The target is a DUF2158 domain-containing protein from Burkholderiaceae.

Target sequence: MTATTSQQEQQGDIVPHTTPYQTGDVFRLKSGGRPMTATWVGPVAFAPGIWLICEWFDASGKPQQGMFDAATLEPIVHA

Starting nanobody, numbered sequentially rather than by an antibody scheme: QVQLQESGGGSVQPGGSLTLSCAASGYTSSIFEVGWFRQAPGKENEGVAAIIPRFGFTTYADSVKGRFTISRDNAKDTVYLRMNSLKPEDTAIYYCASWDRYKNEDGEFDYWGQGTQVTVSS

This is the structural model for those sequences.
């Protein structure tokens, strides 16, 4: 619970602060793109891995949402 | 609560096509994902295809890729399974099922229809 560890234990999903995919975290596509905020993390049927719903604002300033394979994302650590 | 009603089943010859419909009613705004499952005689229940209707995000079992297409019409709260190039091994009772984004206990589909029979034979 306490976030005092800077070297987070990357041993599993049961330690919240070591899970790379949490709601509220900010990501971008590894292929490039704008920052997006994760609003949901979970499984989807018939697909392996962890999936995220992310939100961002388009060029017009309108909120957008998309569904992403976590494997295509990289975190943005500018907290 | 959500109710699901399948329709569109029937008998066709090998190579034929059918489209199944899954009409949702009740608290349909809570639905996160809708899936199609099937059970052939003497076999376990098998996932076929799924869609997250809000995003149009689809997934398929390997056995049906390229032959089946899942789609949705959100205005009608209906999900479709278009089945092409049908084979005798596709013979089964097909069920639609859904799960609610507010239920996160098991990650399993919570609501199930009663099923519709698809029979592929000469």
């Amino acid at each position: 619970m306490t976030a005092t560890t800077s070297q987070q234990e990357q041993q599993g999903d049961i330690v919240p602060h070591t899970t790379p995919y949490q709601t509220g975290d900010v990501f971008r596509l590894k292929s490039g793109g704008r920052p997006m905020t994760a609003t949901w993390v979970g499984p989807v049927a018939f697909a392996p891995g962890i999936w995220l719903i992310c939100e961002w604002f388009d060029a017009s300033g309108k909120p957008q949402q998309g569904m992403f394979d976590a494997a295509t994302l990289e975190p943005i650590v500018h907290a | 609560q959500v109710q699901l009603q399948e329709s569109g089943g029937g008998s066709v010859q090998p190579g034929g096509s059918l489209t199944l419909s899954c009409a949702a009613s009740g608290y349909t705004s809570s639905i996160f994902e809708v899936g199609w499952f099937r059970q052939a005689p003497g076999k376990e229940n098998e996932g076929v295809a799924a869609i997250i209707p809000r995003f149009g995000f689809t997934t398929y079992a390997d056995s049906v890729k390229g032959r089946f297409t899942i789609s949705r019409d959100n205005a009608k709260d209906t999900v479709y399974l278009r089945m092409n190039s049908l084979k005798p091994e596709d013979t089964a009772i097909y069920y639609c099922a859904s799960w609610d984004r507010y239920k996160n206990e098991d990650g399993e589909f919570d609501y199930w229809g009663q099923g519709t029979q698809v029979t592929v034979s000469s």

Every structure and binding effect described here is a computational prediction, not a measurement.

The binder's Phe55, in CDR2, rests against target Ile53, Gln65, Gly66 and Met67. Is the interaction likely to be reinforced by F55H?

Prediction: No, likely undermined. The variant cannot be placed on the target with confidence. Histidine may be too polar for this largely hydrophobic patch, and the starting design remains the running best.

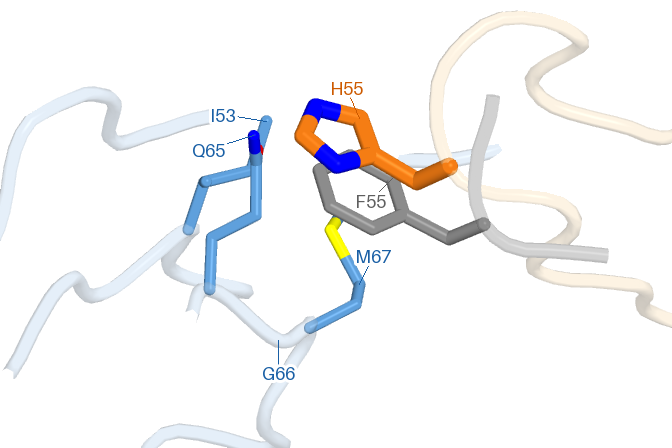
F55H beside target Ile53, Gln65, Gly66 and Met67, with the old side chain gray, the new one orange and target residues blue. Each close-up shows one of several predicted models, with close polar atoms joined by dashes; the text follows the consensus of the predictions, so the two can differ.

In CDR3, binder Trp99 only grazes target Trp40 and Pro43. Does the W99R variant retain less predicted affinity than the running best?

Prediction: No, it holds more. Arg99 donates a hydrogen bond to the backbone of target Pro43, plausibly replacing a loose contact with a specific one. W99R is carried forward.

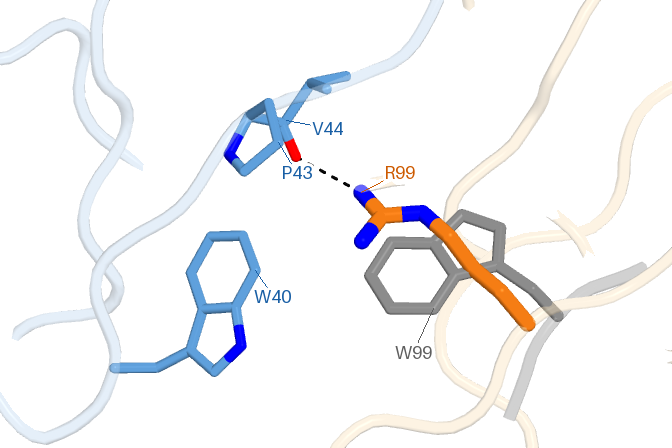
W99R near target Trp40, Pro43 and Val44.

Binder Arg99 now bonds to the target's Pro43 backbone. Does R99I weaken or strengthen modelled binding?

Prediction: It weakens it. Isoleucine finds no lasting contact, probably because its side chain is short and cannot donate a hydrogen bond. Arg99 stays.

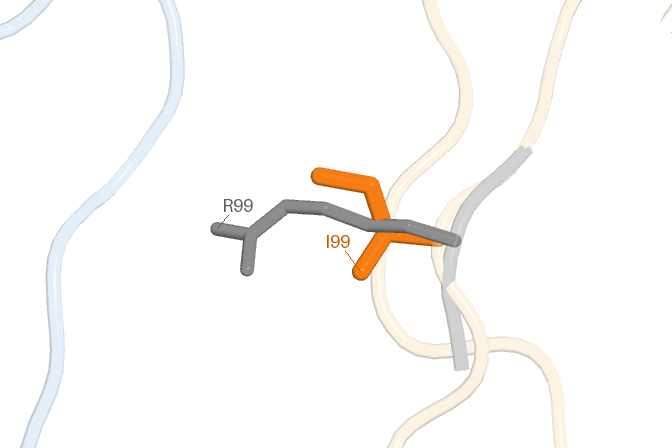
R99I, with the old binder laid onto the new pose and no target residue near enough to draw.

Binder Phe32, in CDR1, leans on target Trp40. How is computed binding affected by F32Y?

Prediction: Negatively. No reliable pose emerges, so contacts cannot explain the loss, though the added hydroxyl may be costly to bury among nonpolar side chains.

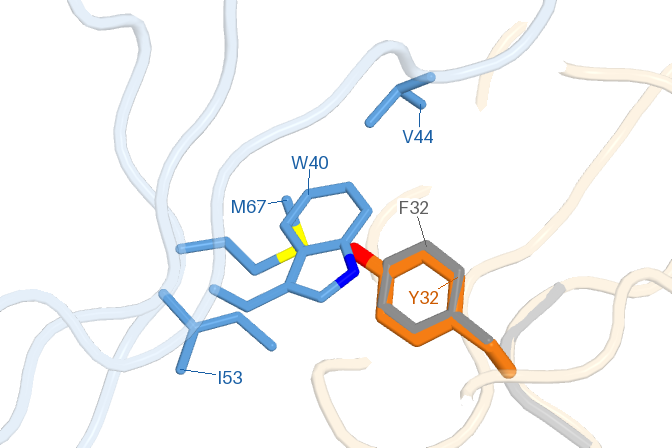
F32Y laid onto the earlier design's pose, with target Trp40, Val44, Ile53 and Met67.

Binder Phe55 still covers target Ile53, Gln65, Gly66 and Met67. Does F55L reduce the binder's expected affinity?

Prediction: No, it raises it. Leu55 keeps all those partners except Gly66. Binder Phe32, Phe57 and Arg99 gain packing against target Ile53, Met67 and Pro43 respectively, while binder Arg54 loses its hydrogen bond to target Gln65. A smaller hydrophobic residue may let these neighbours settle closer. F55L joins W99R in the running best.

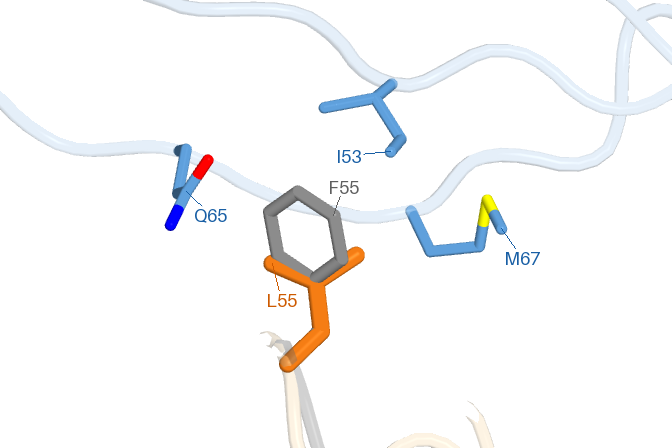
F55L beside target Ile53, Gln65 and Met67, with the old binder laid onto the new pose.

Binder Phe32 now touches both Trp40 and Ile53 of the target. Is F32L bad news for predicted binding?

Prediction: No, it is roughly neutral. Leu32 holds only Trp40, and binder Glu33, Phe37 and Arg99 lose some packing. Nonpolar character may matter more here than a ring. The running best keeps Phe32.

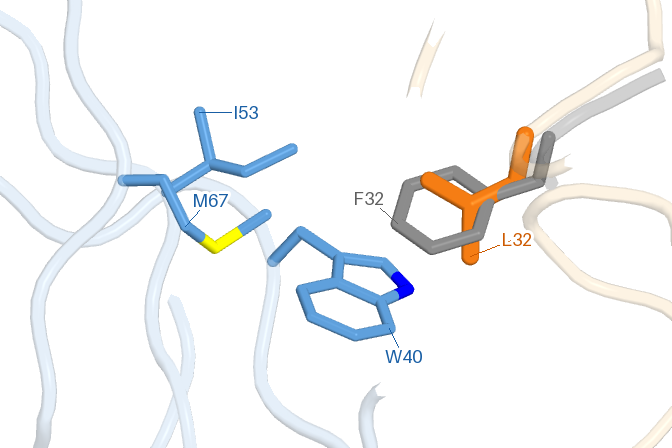
F32L with target Trp40, Ile53 and Met67.

Binder Asn104, in CDR3, lies against target Trp40. Is the interaction likely to be reinforced by N104D?

Prediction: No, likely left as is. Asp104 hydrogen-bonds to Trp40, while binder Arg99 loses packing on target Pro43. The new bond may only repay the cost of stripping water from a charge, and the mutation is not kept.

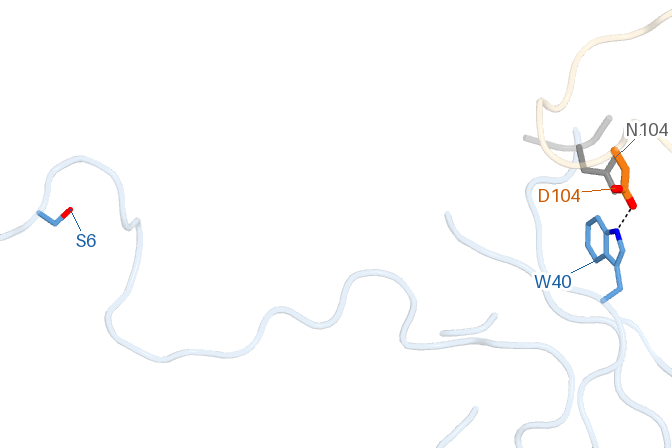
N104D with target Ser6 and Trp40.

Binder Arg101, also in CDR3, has no stable target partner. Does the R101Y variant retain less computed affinity than the running best?

Prediction: No, it retains about the same. Tyr101 meets target Trp40, but binder Arg99 again loses its packing on target Pro43, perhaps cancelling the gain. The running best is unchanged.

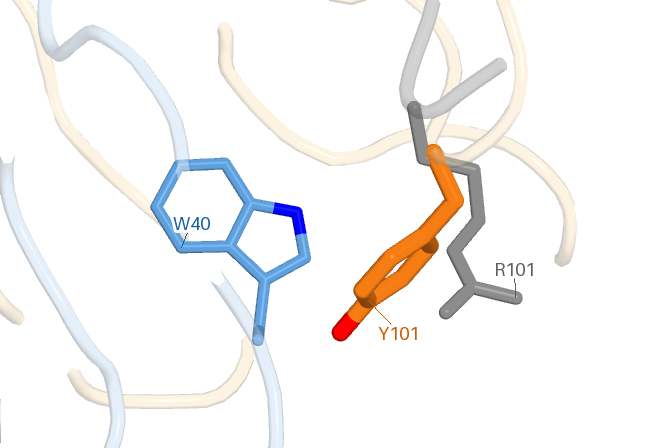
R101Y beside target Trp40.

In CDR2, binder Arg54 just brushes target Ile53 and Gln65. Does R54L weaken or strengthen predicted binding?

Prediction: Neither; it is steady. Leu54 only skims Gln65, suggesting that neither side chain contributes much. Arg54 stays.

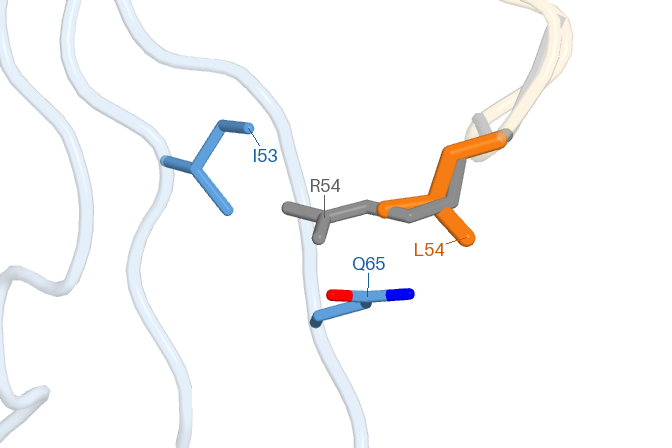
R54L near target Ile53 and Gln65.

Binder Arg99 both packs against target Pro43 and bonds to its backbone. How is modelled binding affected by R99S?

Prediction: Negatively. Ser99 makes no persistent contact. Serine can donate a hydrogen bond, but it is probably too short to deliver this one.

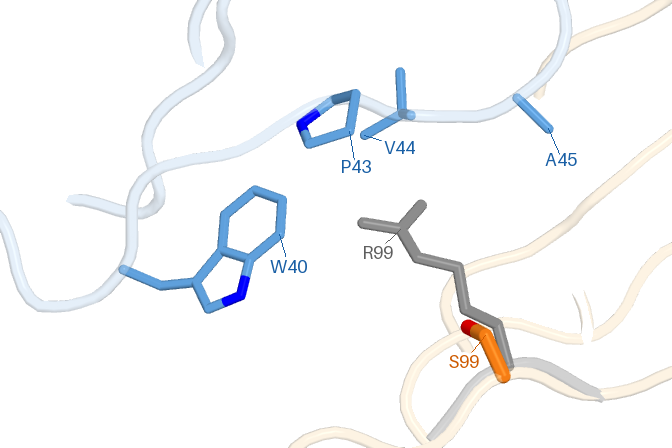
R99S with target Trp40, Pro43, Val44 and Ala45.

Binder Phe57, in CDR2, sits against target Val44, Trp51 and Met67. Does F57Y reduce the binder's predicted affinity?

Prediction: Yes, it reduces it sharply. Tyr57 keeps the same partners, but the binder's framework residue Phe37 loses target Phe46. A hydroxyl may suit this greasy patch poorly and nudge the binder out of position.

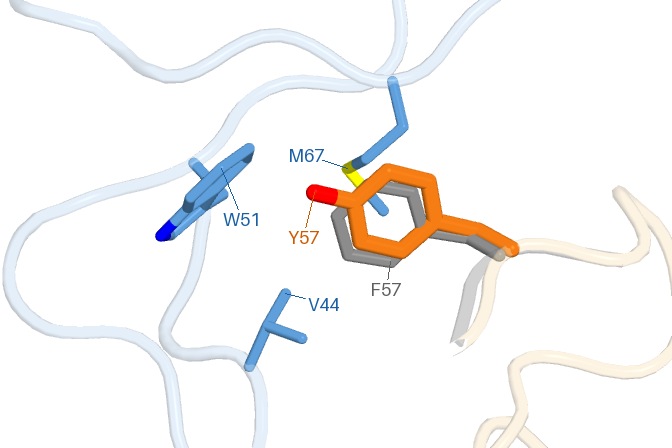
F57Y against target Val44, Trp51 and Met67.

Binder Phe109, in CDR3, presses on target Ala45. Is F109Y bad news for computed binding?

Prediction: Yes, binding suffers badly. Tyr109 scarcely reaches Ala45, and binder Glu33, Phe37 and Arg99 lose packing on target Ala45, Phe46 and Pro43 respectively. The extra hydroxyl seems to disturb the fit along this whole target loop.

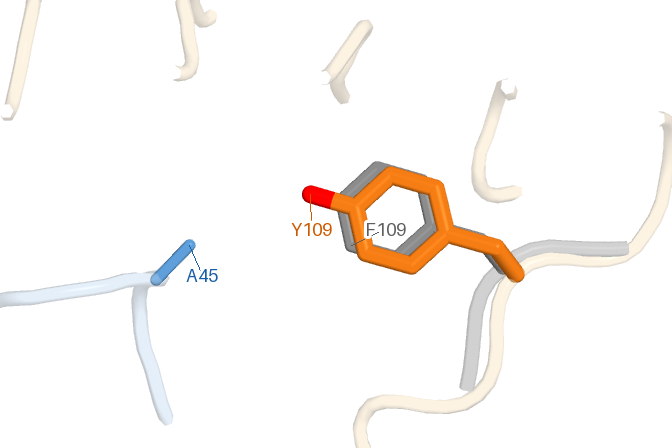
F109Y near target Ala45, with the old binder laid onto the new pose.

Return to binder Phe57 and its target partners Val44, Trp51 and Met67. Is the interaction likely to be reinforced by F57L?

Prediction: No, likely undermined severely. There is no trustworthy pose from which to read contacts. With the neighbouring binder residues as they are, leucine may leave too much space unfilled.

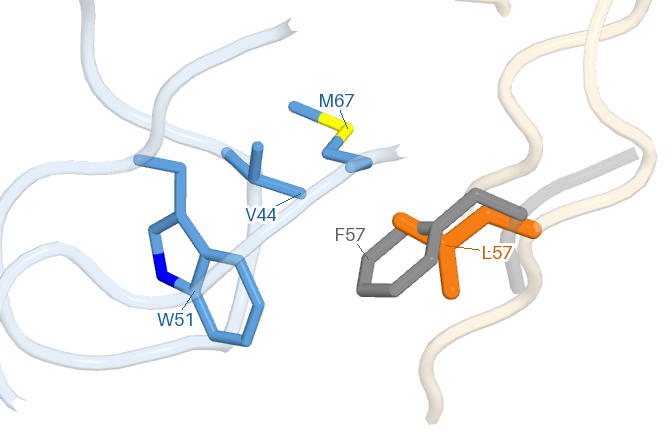
F57L with target Val44, Trp51 and Met67.

Binder Arg54 still makes only glancing contact with target Ile53 and Gln65. Does the R54P variant retain less expected affinity than the running best?

Prediction: Yes, it retains less. Pro54 has no regular partner, and although binder Leu55 gains target Gly66, binder Ile52 loses target Met67. Since leucine is tolerated here, proline's constraint on the CDR2 backbone is a likelier cause than the missing charge.

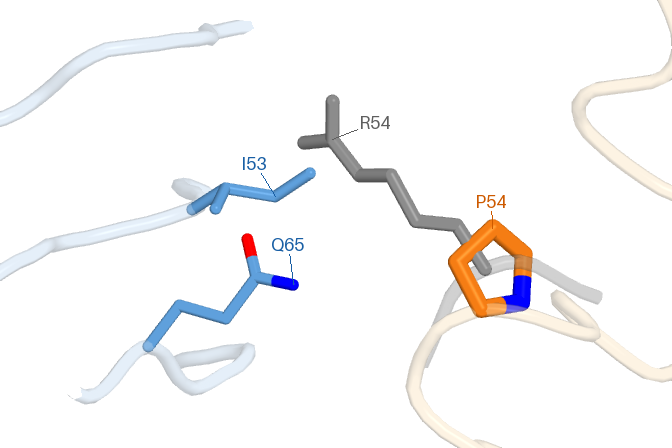
R54P near target Ile53 and Gln65.

Binder Ile52 touches target Val44 and Met67, which binder Phe57 also contacts along with target Trp51. In CDR3, Asn104 meets target Trp40 and Glu105 has no steady partner. Does I52V+F57Y+N104S+E105S weaken or strengthen modelled binding?

Prediction: It weakens it greatly. Val52 and Ser104 lose hold of the target, Tyr57 keeps its partners, and Ser105 grazes target Pro43. Binder Arg54 regains its bond to target Gln65, but binder Phe32 and Phe37 lose target Ile53 and Phe46. F57Y is a suspect because it is harmful alone, though the other mutations' shares are unknown.

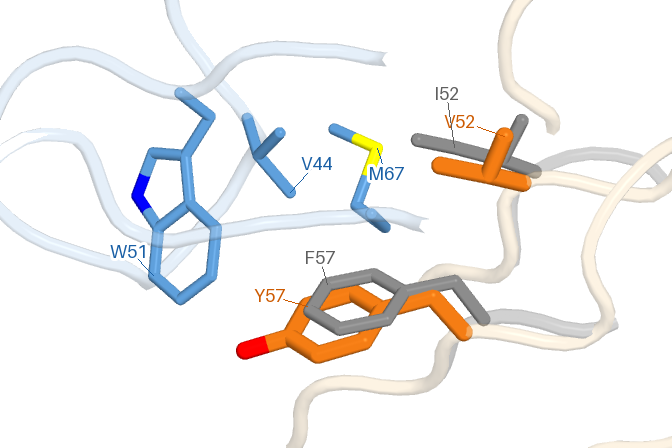
F57Y and I52V with target Val44, Trp51 and Met67.

Binder Arg99 holds target Pro43 through packing and a backbone hydrogen bond. How is predicted binding affected by R99L?

Prediction: Very negatively. Leu99 finds no stable contact, and binder Glu33 loses packing on target Ala45. Tryptophan, isoleucine, serine and leucine all trail arginine, suggesting that this position needs a hydrogen-bond donor on a long, flexible arm.

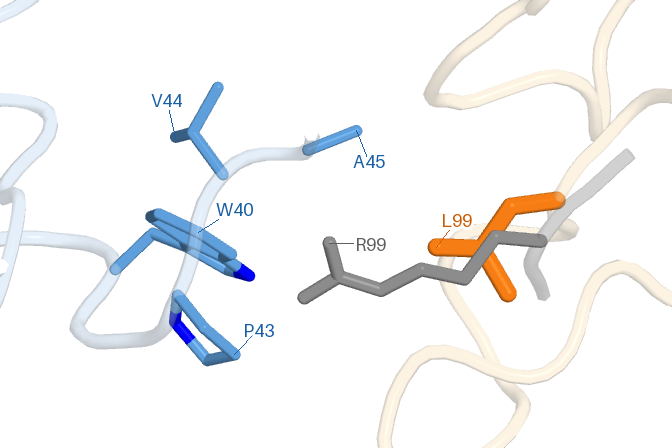
R99L with target Trp40, Pro43, Val44 and Ala45.

Binder Glu105 makes no lasting contact with the target. Does E105R reduce the binder's computed affinity?

Prediction: No, it leaves it about as is. Arg105 is equally unengaged, which may be why reversing the charge matters little, even though binder Ile52 and Arg99 shed some packing. Glu105 stays.

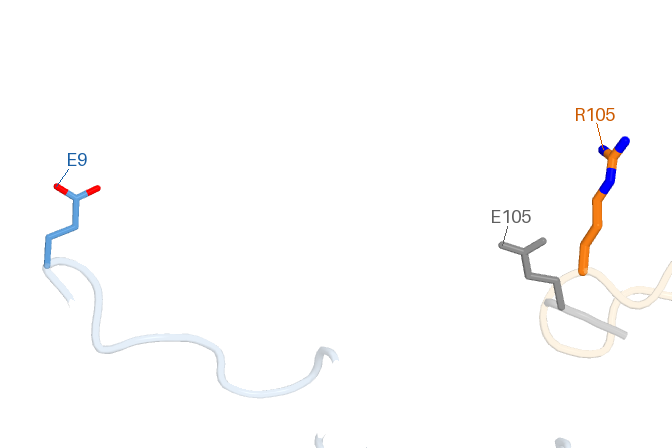
E105R with target Glu9.

Together, binder Ile52, Leu55 and Phe57 cover target Val44, Trp51, Ile53, Gln65 and Met67, while binder Arg101 has no steady partner. Is I52V+L55F+F57L+R101Y bad news for predicted binding?

Prediction: No, good news: binding rises, and this becomes the running best. Val52 keeps target Met67 but not Val44, Phe55 adds target Gly66, and Leu57 retains target Val44, Trp51 and Met67. Tyr101 packs against target Trp40 and Ile53 and hydrogen-bonds through its own backbone to Trp40. Binder Phe32 and Glu33 gain target Met67 and Val44, and binder Arg54 bonds to target Gln65 again.

Alone, F57L is very damaging, R101Y is neutral, and Phe55 trails Leu55, so the mutations appear to depend on one another. Perhaps positions 55 and 57 fit best with one ring and one leucine between them, but no single mutation can take the credit.

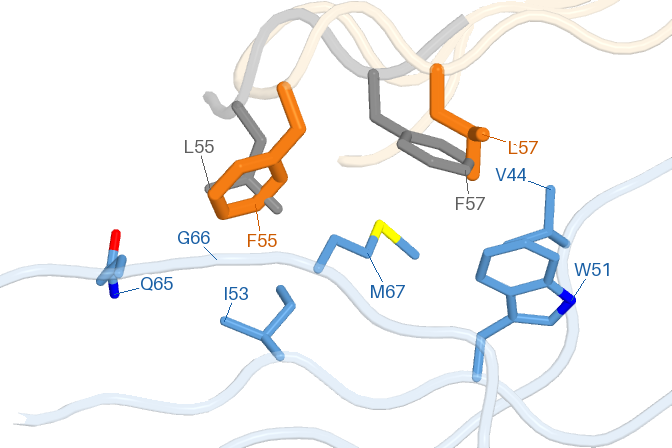
L55F and F57L with target Val44, Trp51, Ile53, Gln65, Gly66 and Met67.

Binder Arg54 now hydrogen-bonds to target Gln65. Is the interaction likely to be reinforced by R54L?

Prediction: No, likely left as is. Leu54 only brushes Gln65, so the lost bond seems to be worth little, perhaps because water competes for it. Arg54 stays.

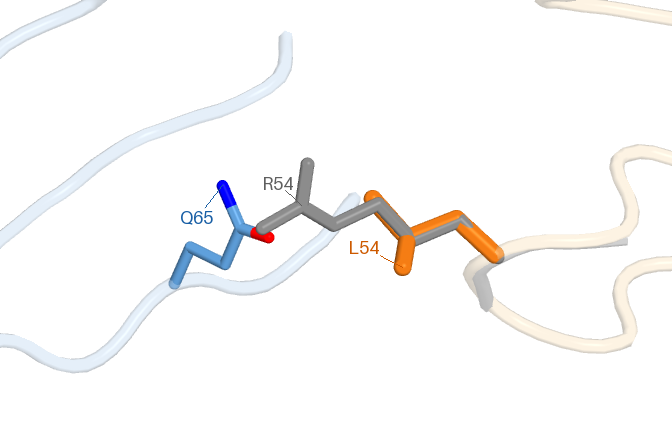
R54L beside target Gln65.

The best design overall carries I52V+F57L+W99R+R101Y, with position 55 back to phenylalanine. It is predicted to bind far better than the start, with moderate confidence in the modelled interface.

Final sequence: QVQLQESGGGSVQPGGSLTLSCAASGYTSSIFEVGWFRQAPGKENEGVAAIVPRFGLTTYADSVKGRFTISRDNAKDTVYLRMNSLKPEDTAIYYCASRDYYKNEDGEFDYWGQGTQVTVSS

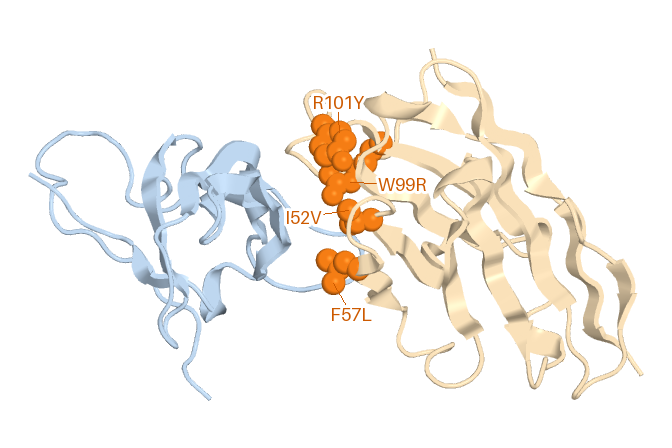
The final complex, with the target pale blue, the binder pale orange and side chains that differ from the start as orange spheres.

The predictions favor a binder that covers target Trp40, Val44, Trp51, Ile53 and Met67 with hydrophobic side chains. That means phenylalanine or leucine at binder position 32, and a phenylalanine paired with a leucine at 55 and 57, where Leu57 succeeds only in the variant that also has Val52, Phe55 and Tyr101.

Along the target loop from Pro43 to Phe46, they favor binder Arg99 reaching the backbone and binder Phe109 against target Ala45. Binder Glu33 and Thr59 bond to the Ala45 backbone, and binder Phe37, Ala50 and Thr59 pack against target Phe46, though these positions are untested. Binder positions 54, 104 and 105 appear more forgiving. The changes to avoid are tyrosine at 32, 57 or 109, histidine at 55, proline at 54, and the loss of Arg99.